# Fitting an antibody to a DUF416 family protein

How does an antibody grip a surface crowded with negative charge? This site on a DUF416 family protein from Sphingobacteriaceae mixes carboxylates, which need polar partners, with hydrophobic patches, which favor burial.

Target: MTVSEFTPILTRQINGLTNEQAVDFGLNICRRLLPEYIDFSQRNNWGDPDTLEDSIKFCIQNKTFQNVQFDKAKEFHEAVGLVIPDMDDFGDLDSSYALNASCAVLELLEFFLDGDKTHVLNISTYMTDTVDFKISETEPELTNEELDNHEKIVKELKYQLDLLKNNVA

Starting antibody Fv: VH: EVQLVESGGGLVQPGGSLRLSCAASGFDLYGYKIHWVRQAPGKGLEWVASIRPLRGKTYYADSVKGRFTISADTSKNTAYLQMNSLRAEDTAVYYCARPAEGGFVPLFFDYWGQGTLVTVSS VL: DIQMTQSPSSLSASVGDRVTITCRASQSIGRFLAWYQQKPGKAPKLLIYSARRLESGVPSRFSGSRSGTDFTLTISSLQPEDFATYYCQQLIKGTYTFGEGTKVEIK

The predicted pose of the binder on its target:
């Protein structure tokens, strides 16, 4: 199954999730990306991994959407925004992986604020893009077709689809 | 809908000053990086300056550093470019631009205003 | 400084032709390259981001590719509305260097 075949299926399945299932799916990705941010933060002596971790804890505690503390969600949203790396400040590829990790957390917080499943689609894309970026930098001569059919890309997309099929993040 | 509208261009003498505005609508400027890009008549595109209002960070091209100041007023949802000590080579159409929402790093310039013409001439 | 060498500076082609525009970066920029289309009197429009990703609403006849520090924009079958100037842009820290542009004229 190719990237073009996966994308419509992933979109349909994400849109069919309950809010709790959507948060669980997003949390799976946010936690898998978090090491990229931690590694970047340590190497550059910049950022705040605790802000991302605390935001993840907030999302776990509120995933049933019963009595969500919107003021707290806004506070976490702003705090994450302050610690997203800027490519203008950091000139290496690890910065892009850390940006994706922090943007995924930001999207999950935005889902709590507005309920829009587009945020969950964006989280899925941040994970796939991170895999793609790493392949592109280790194998910069691959064609577009070779990238789209790369075993690591197909493995990630199949993993996400299996998560959605089981209704468990 | 996301829109950016530049204003404040005009004719100014060398050594003069001018302030450009970039009025944003359809999004909260506070949360986005805003760029100024200029294009001299018959020439290519040149990045000028950027601001991240959330962090209060500004960035300048060497060609304008010390003469231009980018700022934002989030209560008016507007970015500004204060241009001082203007030179003939600053003659250009000035665009403001914003990166795309979501997706990918670095964020590419997905939304552009219509531009405002600045002419520096005796 | 990162130099972006864009070629050709102009070209003429017929409707239906395959058109190829190239940019070479003076040093590694990874995949942090965009392609823009600009029509006379208009703001630039993003076509391709991350070297190969097609922006939403852009016709599929446009494609981008990378080989090391060489980047290519391809129009598979040129249409009358593709008359424009095309720019590449690198987005590595500290500068946002554009190529000098390629003017595409329809015969």
């Amino acid at each position: 199954m190719t990237v073009s075949e996966f994308t419509p299926i992933l979109t349909r399945q994400i849109n069919g999730l309950t809010n709790e299932q959507a948060v669980d799916f997003g949390l799976n990705i946010c936690r898998r990306l978090l090491p990229e941010y931690i590694d970047f933060s340590q190497r550059n002596n910049w950022g705040d991994p605790d802000t991302l971790e605390d935001s993840i804890k907030f999302c776990i505690q509120n995933k049933t959407f019963q009595n969500v503390q919107f003021d707290k969600a806004k506070e976490f949203h702003e705090a994450v925004g302050l610690v997203i790396p800027d490519m203008d400040d950091f000139g290496d590829l690890d910065s892009s992986y850390a940006l994706n990790a922090s943007c995924a957390v930001l999207e999950l917080l935005e889902f709590f604020l507005d309920g829009d499943k587009t945020h969950v689609l964006n989280i899925s894309t941040y994970m796939t893009d991170t895999v793609d970026f790493k392949i592109s930098e280790t194998e910069p001569e691959l064609t577009n077709e070779e990238l789209d059919n790369h075993e690591k890309i197909v493995k990630e997309l199949k993993y996400q689809l299996d998560l959605l099929k089981n209704n468990v993040a | 809908e996301v829109q950016l509208v530049e204003s404040g261009g005009g004719l100014v003498q060398p050594g003069g000053s001018l302030r450009l505005s970039c009025a944003a609508s359809g999004f909260d400027l506070y949360g986005y990086k805003i760029h100024w890009v200029r294009q001299a008549p018959g020439k290519g595109l040149e990045w000028v300056a950027s601001i991240r209002p959330l962090r209060g960070k500004t960035y300048y091209a060497d060609s304008v550093k010390g003469r231009f100041t980018i700022s934002a007023d989030t209560s008016k949802n507007t970015a500004y470019l204060q241009m001082n000590s203007l030179r003939a080579e600053d003659t250009a159409v000035y665009y403001c631009a914003r990166p795309a929402e979501g997706g990918f790093v670095p964020l590419f310039f997905d939304y552009w205003g219509q531009g405002t013409l600045v002419t520096v001439s005796s | 400084d990162i130099q972006m060498t864009q070629s050709p500076s102009s070209l003429s082609a017929s409707v239906g032709d395959r058109v190829t525009i190239t940019c070479r970066a003076s040093q590694s920029i990874g995949r942090f390259l965009a392609w823009y289309q600009q029509k006379p009197g208009k703001a630039p429009k993003l076509l391709i981001y991350s070297a190969r990703r097609l922006e939403s609403g852009v016709p599929s006849r446009f494609s981008g590719s990378r080989s090391g520090t060489d980047f290519t924009l391809t129009i598979s079958s040129l249409q009358p509305e593709d008359f424009a100037t095309y720019y590449c842009q690198q987005l590595i820290k500290g500068t946002y260097t554009f190529g000098e542009g390629t003017k595409v004229e329809i015969k």

Every structure and outcome here is a computer prediction, not a laboratory measurement. H: and L: mark the antibody's heavy and light chains, each numbered sequentially; unprefixed residues are the target's. Each mutant is built on and compared with the baseline, the best design so far.

## H:Tyr59 to Asn, L:Phe32 to Tyr, L:Lys93 to Tyr

Problem: In which direction do these swaps push predicted binding?

Solution: Nowhere much, so the baseline stands. In CDR-H2, the shorter H:Asn59 loses the hydrogen bonds to Asp86 and Asp89. In CDR-L1, L:Tyr32 gains one to Ser96, perhaps compensating. L:Tyr93 rests against Gly91, as lysine does.

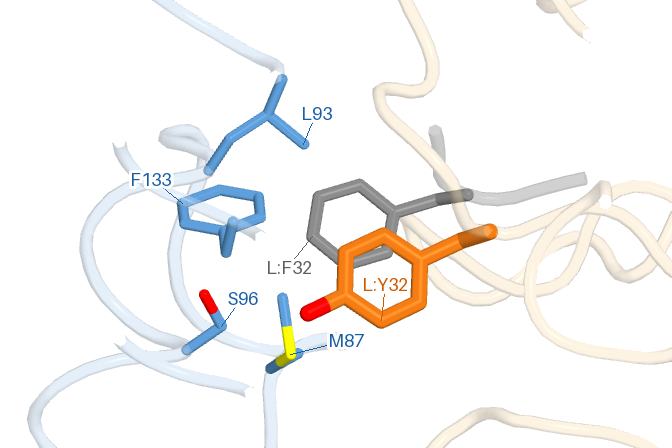
L:Phe32 to Tyr near Met87, Leu93 and Ser96, with the old side chain gray, the new orange and target residues blue. Only one of the repeated predictions is pictured each time, with dashes for its possible hydrogen bonds; the discussion ignores those that don't recur across predictions.

## H:Gly31 to Trp

Problem: Is this mutant predicted to lose grip?

Solution: No, its modelled grip tightens, and it becomes the baseline. Glycine at this CDR-H1 position makes no lasting contact, whereas tryptophan lies against His77 and Glu78. Its broad ring probably buries helix surface that was going unused.

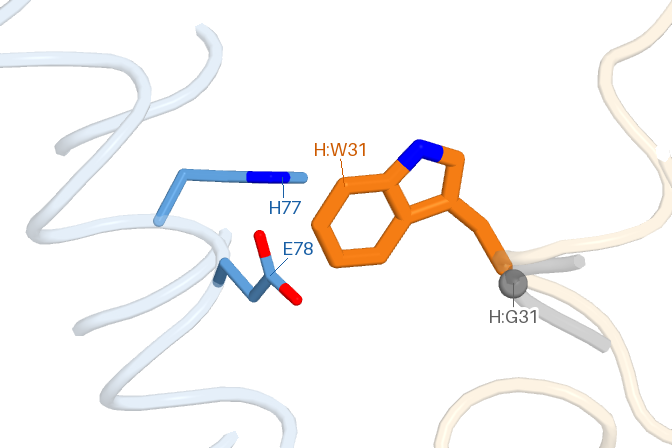
H:Gly31 to Trp beside His77 and Glu78.

## H:Arg52 to Tyr, L:Arg52 to Ile

Problem: I need a binder at least as good as the baseline. Does this mutant qualify?

Solution: Yes, it is predicted to match the baseline, which stays. H:Tyr52 in CDR-H2 gives up the salt bridge to Asp86. L:Ile52 in CDR-L2 loses those to Asp132 and Asp148 but still meets Asn144. These ion pairs may barely repay the cost of shedding water.

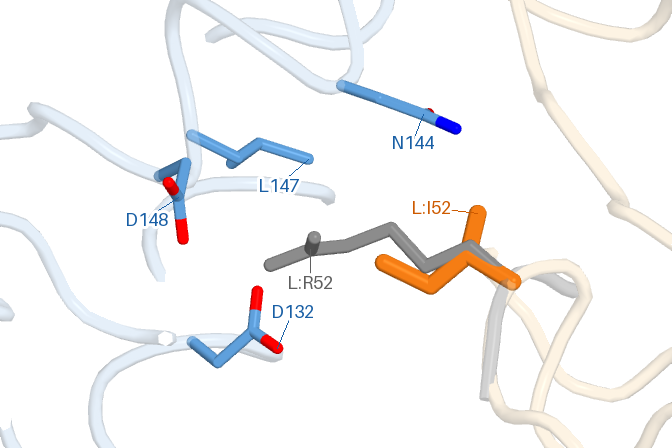
L:Arg52 to Ile near Asp132, Asn144 and Asp148.

## H:Arg52 to His, H:Phe104 to Leu, L:Tyr96 to Val

Problem: How do these swaps change predicted affinity?

Solution: They probably leave it unchanged, and none is kept. H:His52 only grazes Asp86, and L:Val96 in CDR-L3 loses the hydrogen bond to Asp88. In CDR-H3, H:Leu104 meets Ile84 instead of Asp129. The contacts leave unclear why the losses cost so little.

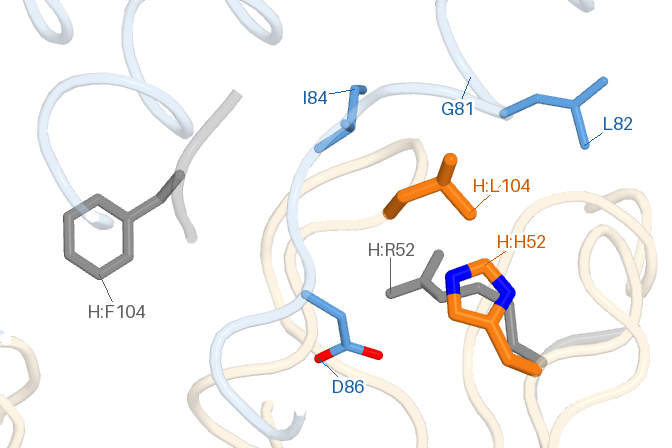
H:Phe104 to Leu and H:Arg52 to His near Ile84 and Asp86, with the old binder laid onto the new pose.

## H:Arg55 to Gln, H:Pro106 to Arg, L:Ile92 to Leu

Problem: Which way does computed binding move?

Solution: Upward, and all three swaps carry forward. In CDR-H2, H:Gln55 keeps arginine's hydrogen bonds to the backbone of Gly81, Leu82 and Ile84, so these need no charge. H:Arg106 loses proline's contact with Leu99, while nearby H:Phe104 gains Ser96, Tyr97 and Asn100. In CDR-L3, L:Leu92 trades Met87 for Gly91 and Asp92. A better-seated CDR-H3 may explain the gain, but no swap is isolated.

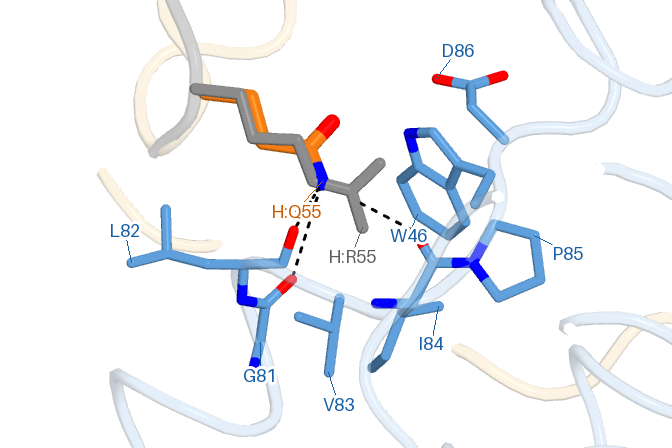
H:Arg55 to Gln beside Gly81, Leu82 and Ile84.

## H:Glu101 to Phe, H:Phe104 to Glu, L:Arg31 to Met

Problem: Would this mutant be expected to lose grip?

Solution: No, its predicted grip holds level, and the baseline stays. H:Phe101 removes a like-charge pairing with Glu107 and meets Asn122, perhaps offsetting H:Glu104's loss of the ring's broad packing. In CDR-L1, L:Met31 keeps Phe133 and Ser136 without bridging to Asp132. Elsewhere, H:Gln55 releases Gly81 and Ile84.

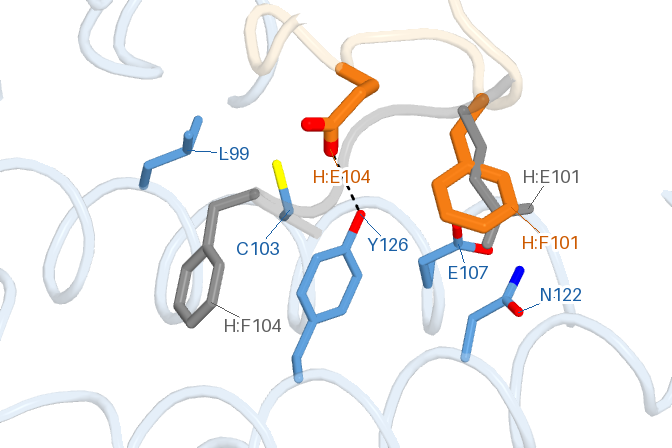
H:Phe104 to Glu and H:Glu101 to Phe near Leu99, Glu107 and Asn122, with the old binder laid onto the new pose.

## H:Arg52 to Asn, L:Phe32 to Ser, L:Lys93 to Ser

Problem: Does this mutant at least equal the baseline?

Solution: Yes, it matches in the prediction, without replacing it. H:Asn52 turns the Asp86 salt bridge into a hydrogen bond, and H:Lys33 and H:Tyr59 close in on that aspartate. This may balance L:Ser32 losing Leu93, Ser96 and Phe133. L:Ser93 just brushes Gly91.

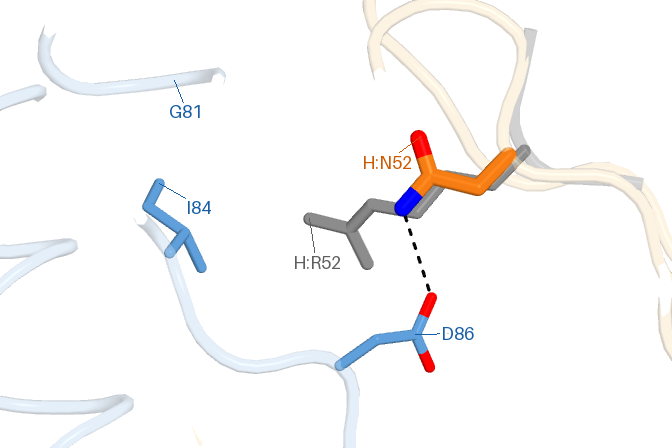
H:Arg52 to Asn beside Asp86.

## L:Leu92 to Phe

Problem: How does this swap change modelled affinity?

Solution: It probably leaves it unchanged, so leucine stays. The ring keeps Gly91, Asp92 and Leu93 and adds Met87, while CDR-H3 loses some packing. This loop seems to have room for extra bulk without rewarding it.

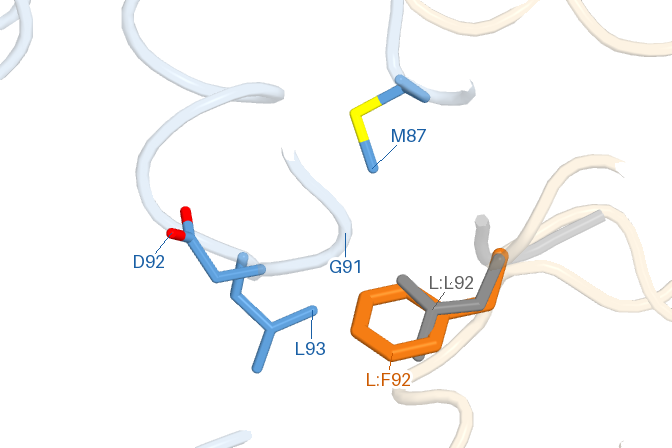
L:Leu92 to Phe against Met87, Gly91, Asp92 and Leu93.

## H:Tyr30 to Arg, H:Arg52 to Asn

Problem: In which direction do these swaps push predicted binding?

Solution: Upward, making this the baseline. In CDR-H1, H:Arg30 replaces a hydrogen bond to Glu78 with a salt bridge, and neighboring H:Trp31 reaches Leu106. H:Asn52 again hydrogen-bonds to Asp86, joined by H:Tyr59, and H:Glu101 no longer crowds Glu107. Better charge matching plausibly helps, though neither swap is tested alone.

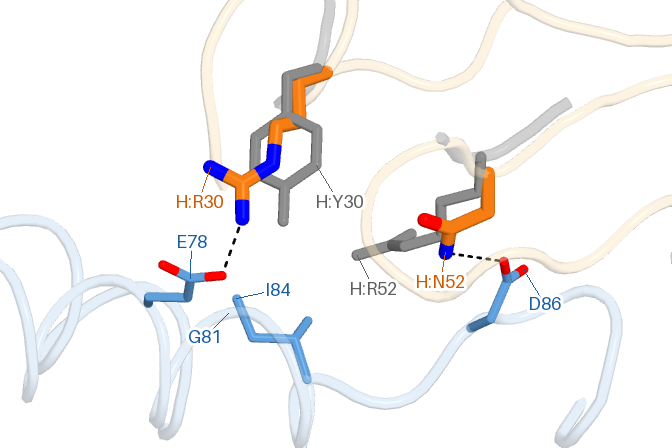
H:Arg52 to Asn and H:Tyr30 to Arg near Asp86 and Glu78.

## H:Leu54 to Pro, H:Gly103 to Phe, L:Leu92 to Phe

Problem: Is this mutant predicted to lose grip?

Solution: Yes, its modelled grip loosens greatly, and it is dropped. In CDR-H2, H:Pro54 scarcely reaches Gly81 and Leu82, which leucine covers. In CDR-H3, H:Phe103 loses glycine's backbone hydrogen bond to Tyr126. L:Phe92 again adds Met87 and is neutral alone on the previous baseline, so suspicion falls on the heavy-chain swaps, which may distort their loops.

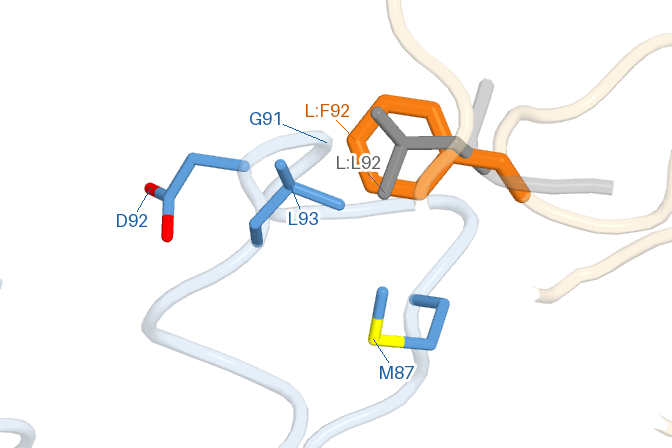
L:Leu92 to Phe near Met87, Gly91, Asp92 and Leu93.

## H:Phe104 to Pro, L:Arg31 to Leu, L:Tyr96 to Arg

Problem: I need at least the baseline's affinity. Does this mutant clear that bar?

Solution: Yes, it is computed to tie, so the baseline remains. H:Pro104 touches Thr125 and Asp129 but gives up the ring's wider packing and the backbone bond to Asn100. L:Leu31 loses the Asp132 salt bridge, while L:Arg96 forms one with Asp88, perhaps making up some of the difference.

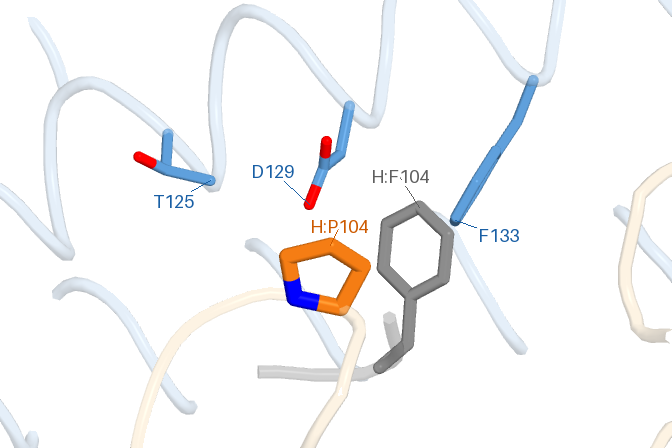
H:Phe104 to Pro near Thr125, Asp129 and Phe133, with the old binder laid onto the new pose.

## H:Gln55 to Tyr, L:Phe32 to Pro, L:Tyr96 to Val

Problem: How do these swaps change predicted affinity?

Solution: They probably lower it sharply, and are discarded. H:Tyr55 bonds only to Leu82's backbone, L:Pro32 and L:Val96 lose contact, and H:Trp31 slips off His77 and Leu106. Earlier mutants tolerate L:Ser32 and L:Val96, so tyrosine's bulk or proline's rigidity seems the likelier cause.

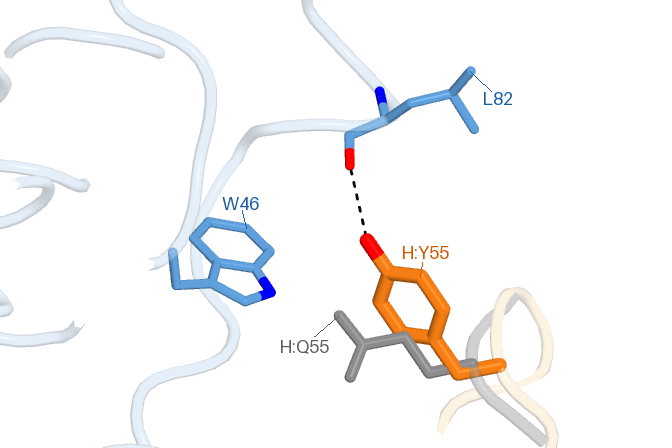
H:Gln55 to Tyr near Trp46 and Leu82, with the old binder laid onto the new pose.

## H:Gly102 to Tyr, L:Tyr96 to Arg

Problem: Which way does modelled binding move?

Solution: It stays about level, and neither swap is kept. In CDR-H3, H:Tyr102 leans on Glu107, which glycine only skims. L:Arg96 misses Asp88 this time, so its salt bridge looks unreliable.

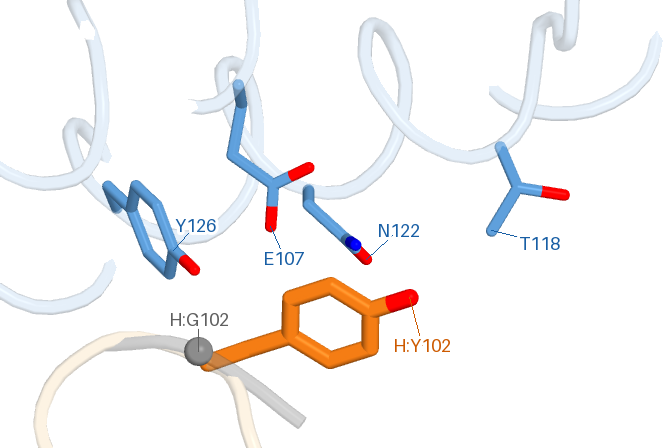
H:Gly102 to Tyr near Glu107 and Tyr126.

## L:Arg31 to Leu

Problem: Would this mutant be expected to lose grip?

Solution: No, its predicted grip is about the same, and arginine stays. Leucine rests against Asp132, Phe133 and Ser136 without arginine's salt bridge or hydrogen bond. Nonpolar contact apparently serves as well as charge here.

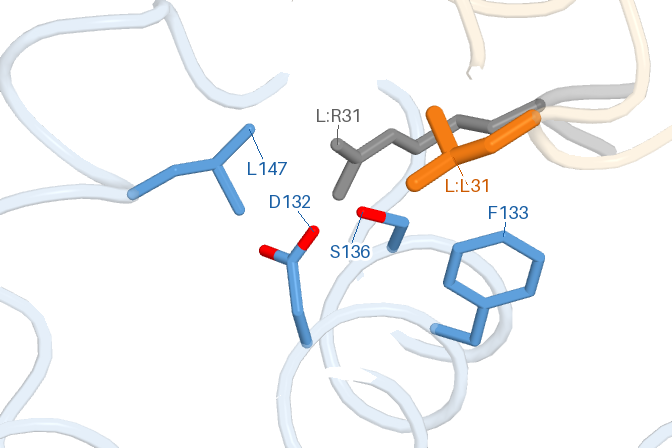
L:Arg31 to Leu beside Asp132, Phe133 and Ser136.

## H:Phe104 to Tyr, H:Val105 to Leu, L:Arg53 to Lys

Problem: Does this mutant at least equal the baseline?

Solution: Yes, it is predicted to draw level, and the baseline holds. H:Tyr104 adds a hydrogen bond to Ser96, but H:Leu105 loses valine's contact with Asp129 and Phe133. In CDR-L2, L:Lys53 bridges to Asp129 but not Asp132. Gains and losses may cancel.

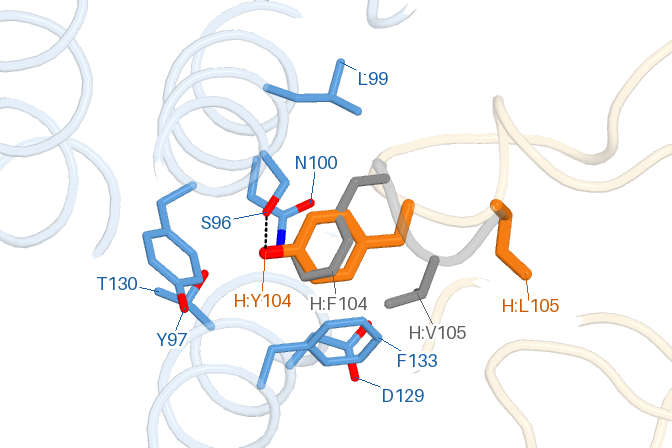
H:Phe104 to Tyr and H:Val105 to Leu near Ser96, Asp129 and Phe133.

## H:Gln55 to Thr, L:Arg31 to Tyr, L:Arg52 to Ser

Problem: How do these swaps change computed affinity?

Solution: They probably lower it greatly, so none is kept. H:Thr55 seems too short for glutamine's backbone hydrogen bonds. L:Tyr31 trades Asp132 and Ser136 for Ser96, and L:Ser52 abandons Asp132 and Asp148. Each arginine is replaceable in earlier mutants, which points toward H:Thr55, though losing both together may also hurt.

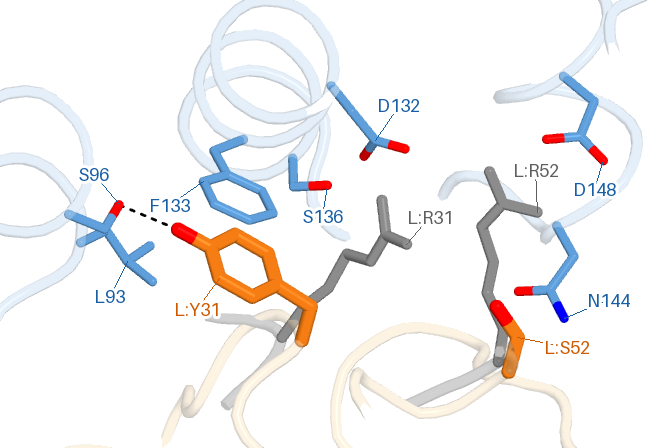
L:Arg31 to Tyr and L:Arg52 to Ser near Ser96, Asp132 and Asp148.

## What this target wants

The best design carries H:Arg30, H:Trp31, H:Asn52, H:Gln55, H:Arg106 and L:Leu92. It is predicted to bind far better than the start, with a confidently modelled interface.

Final design: VH: EVQLVESGGGLVQPGGSLRLSCAASGFDLRWYKIHWVRQAPGKGLEWVASINPLQGKTYYADSVKGRFTISADTSKNTAYLQMNSLRAEDTAVYYCARPAEGGFVRLFFDYWGQGTLVTVSS VL: DIQMTQSPSSLSASVGDRVTITCRASQSIGRFLAWYQQKPGKAPKLLIYSARRLESGVPSRFSGSRSGTDFTLTISSLQPEDFATYYCQQLLKGTYTFGEGTKVEIK

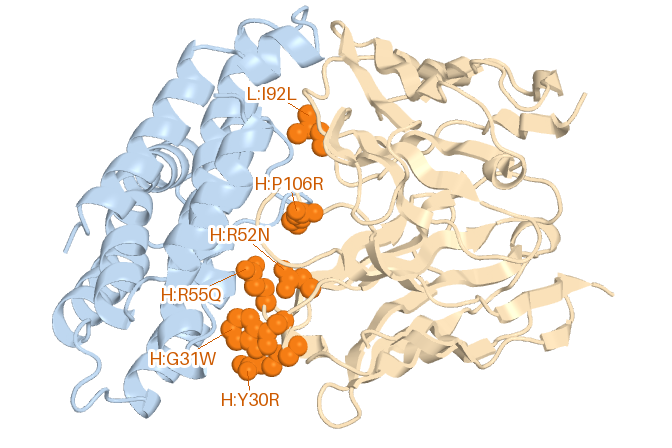
The final complex, with the target pale blue, the binder pale orange and side chains that differ from the start as orange spheres.

The predictions favor a firm heavy-chain hold on the stretch from His77 to Asp89. Tryptophan at H:31 is the only gain traced to a single swap. Around it, the favored design places a cation at H:30 for Glu78, a hydrophobic side chain at H:54 for Leu82, and a long, slender hydrogen-bond donor at H:55 for the target's backbone. H:Lys33, H:Asn52, H:Lys57 and H:Tyr59 supply charged and polar partners for Asp86, Asp88 and Asp89.

H:Phe104 and L:Leu92 add packing but accept substitutes. Light-chain arginines complement Asp129, Asp132 and Asp148, yet no single one looks essential.

The predictions argue against combinations that put tyrosine or threonine at H:55, proline at H:54 or L:32, or phenylalanine at H:103, although none of these swaps is tested alone.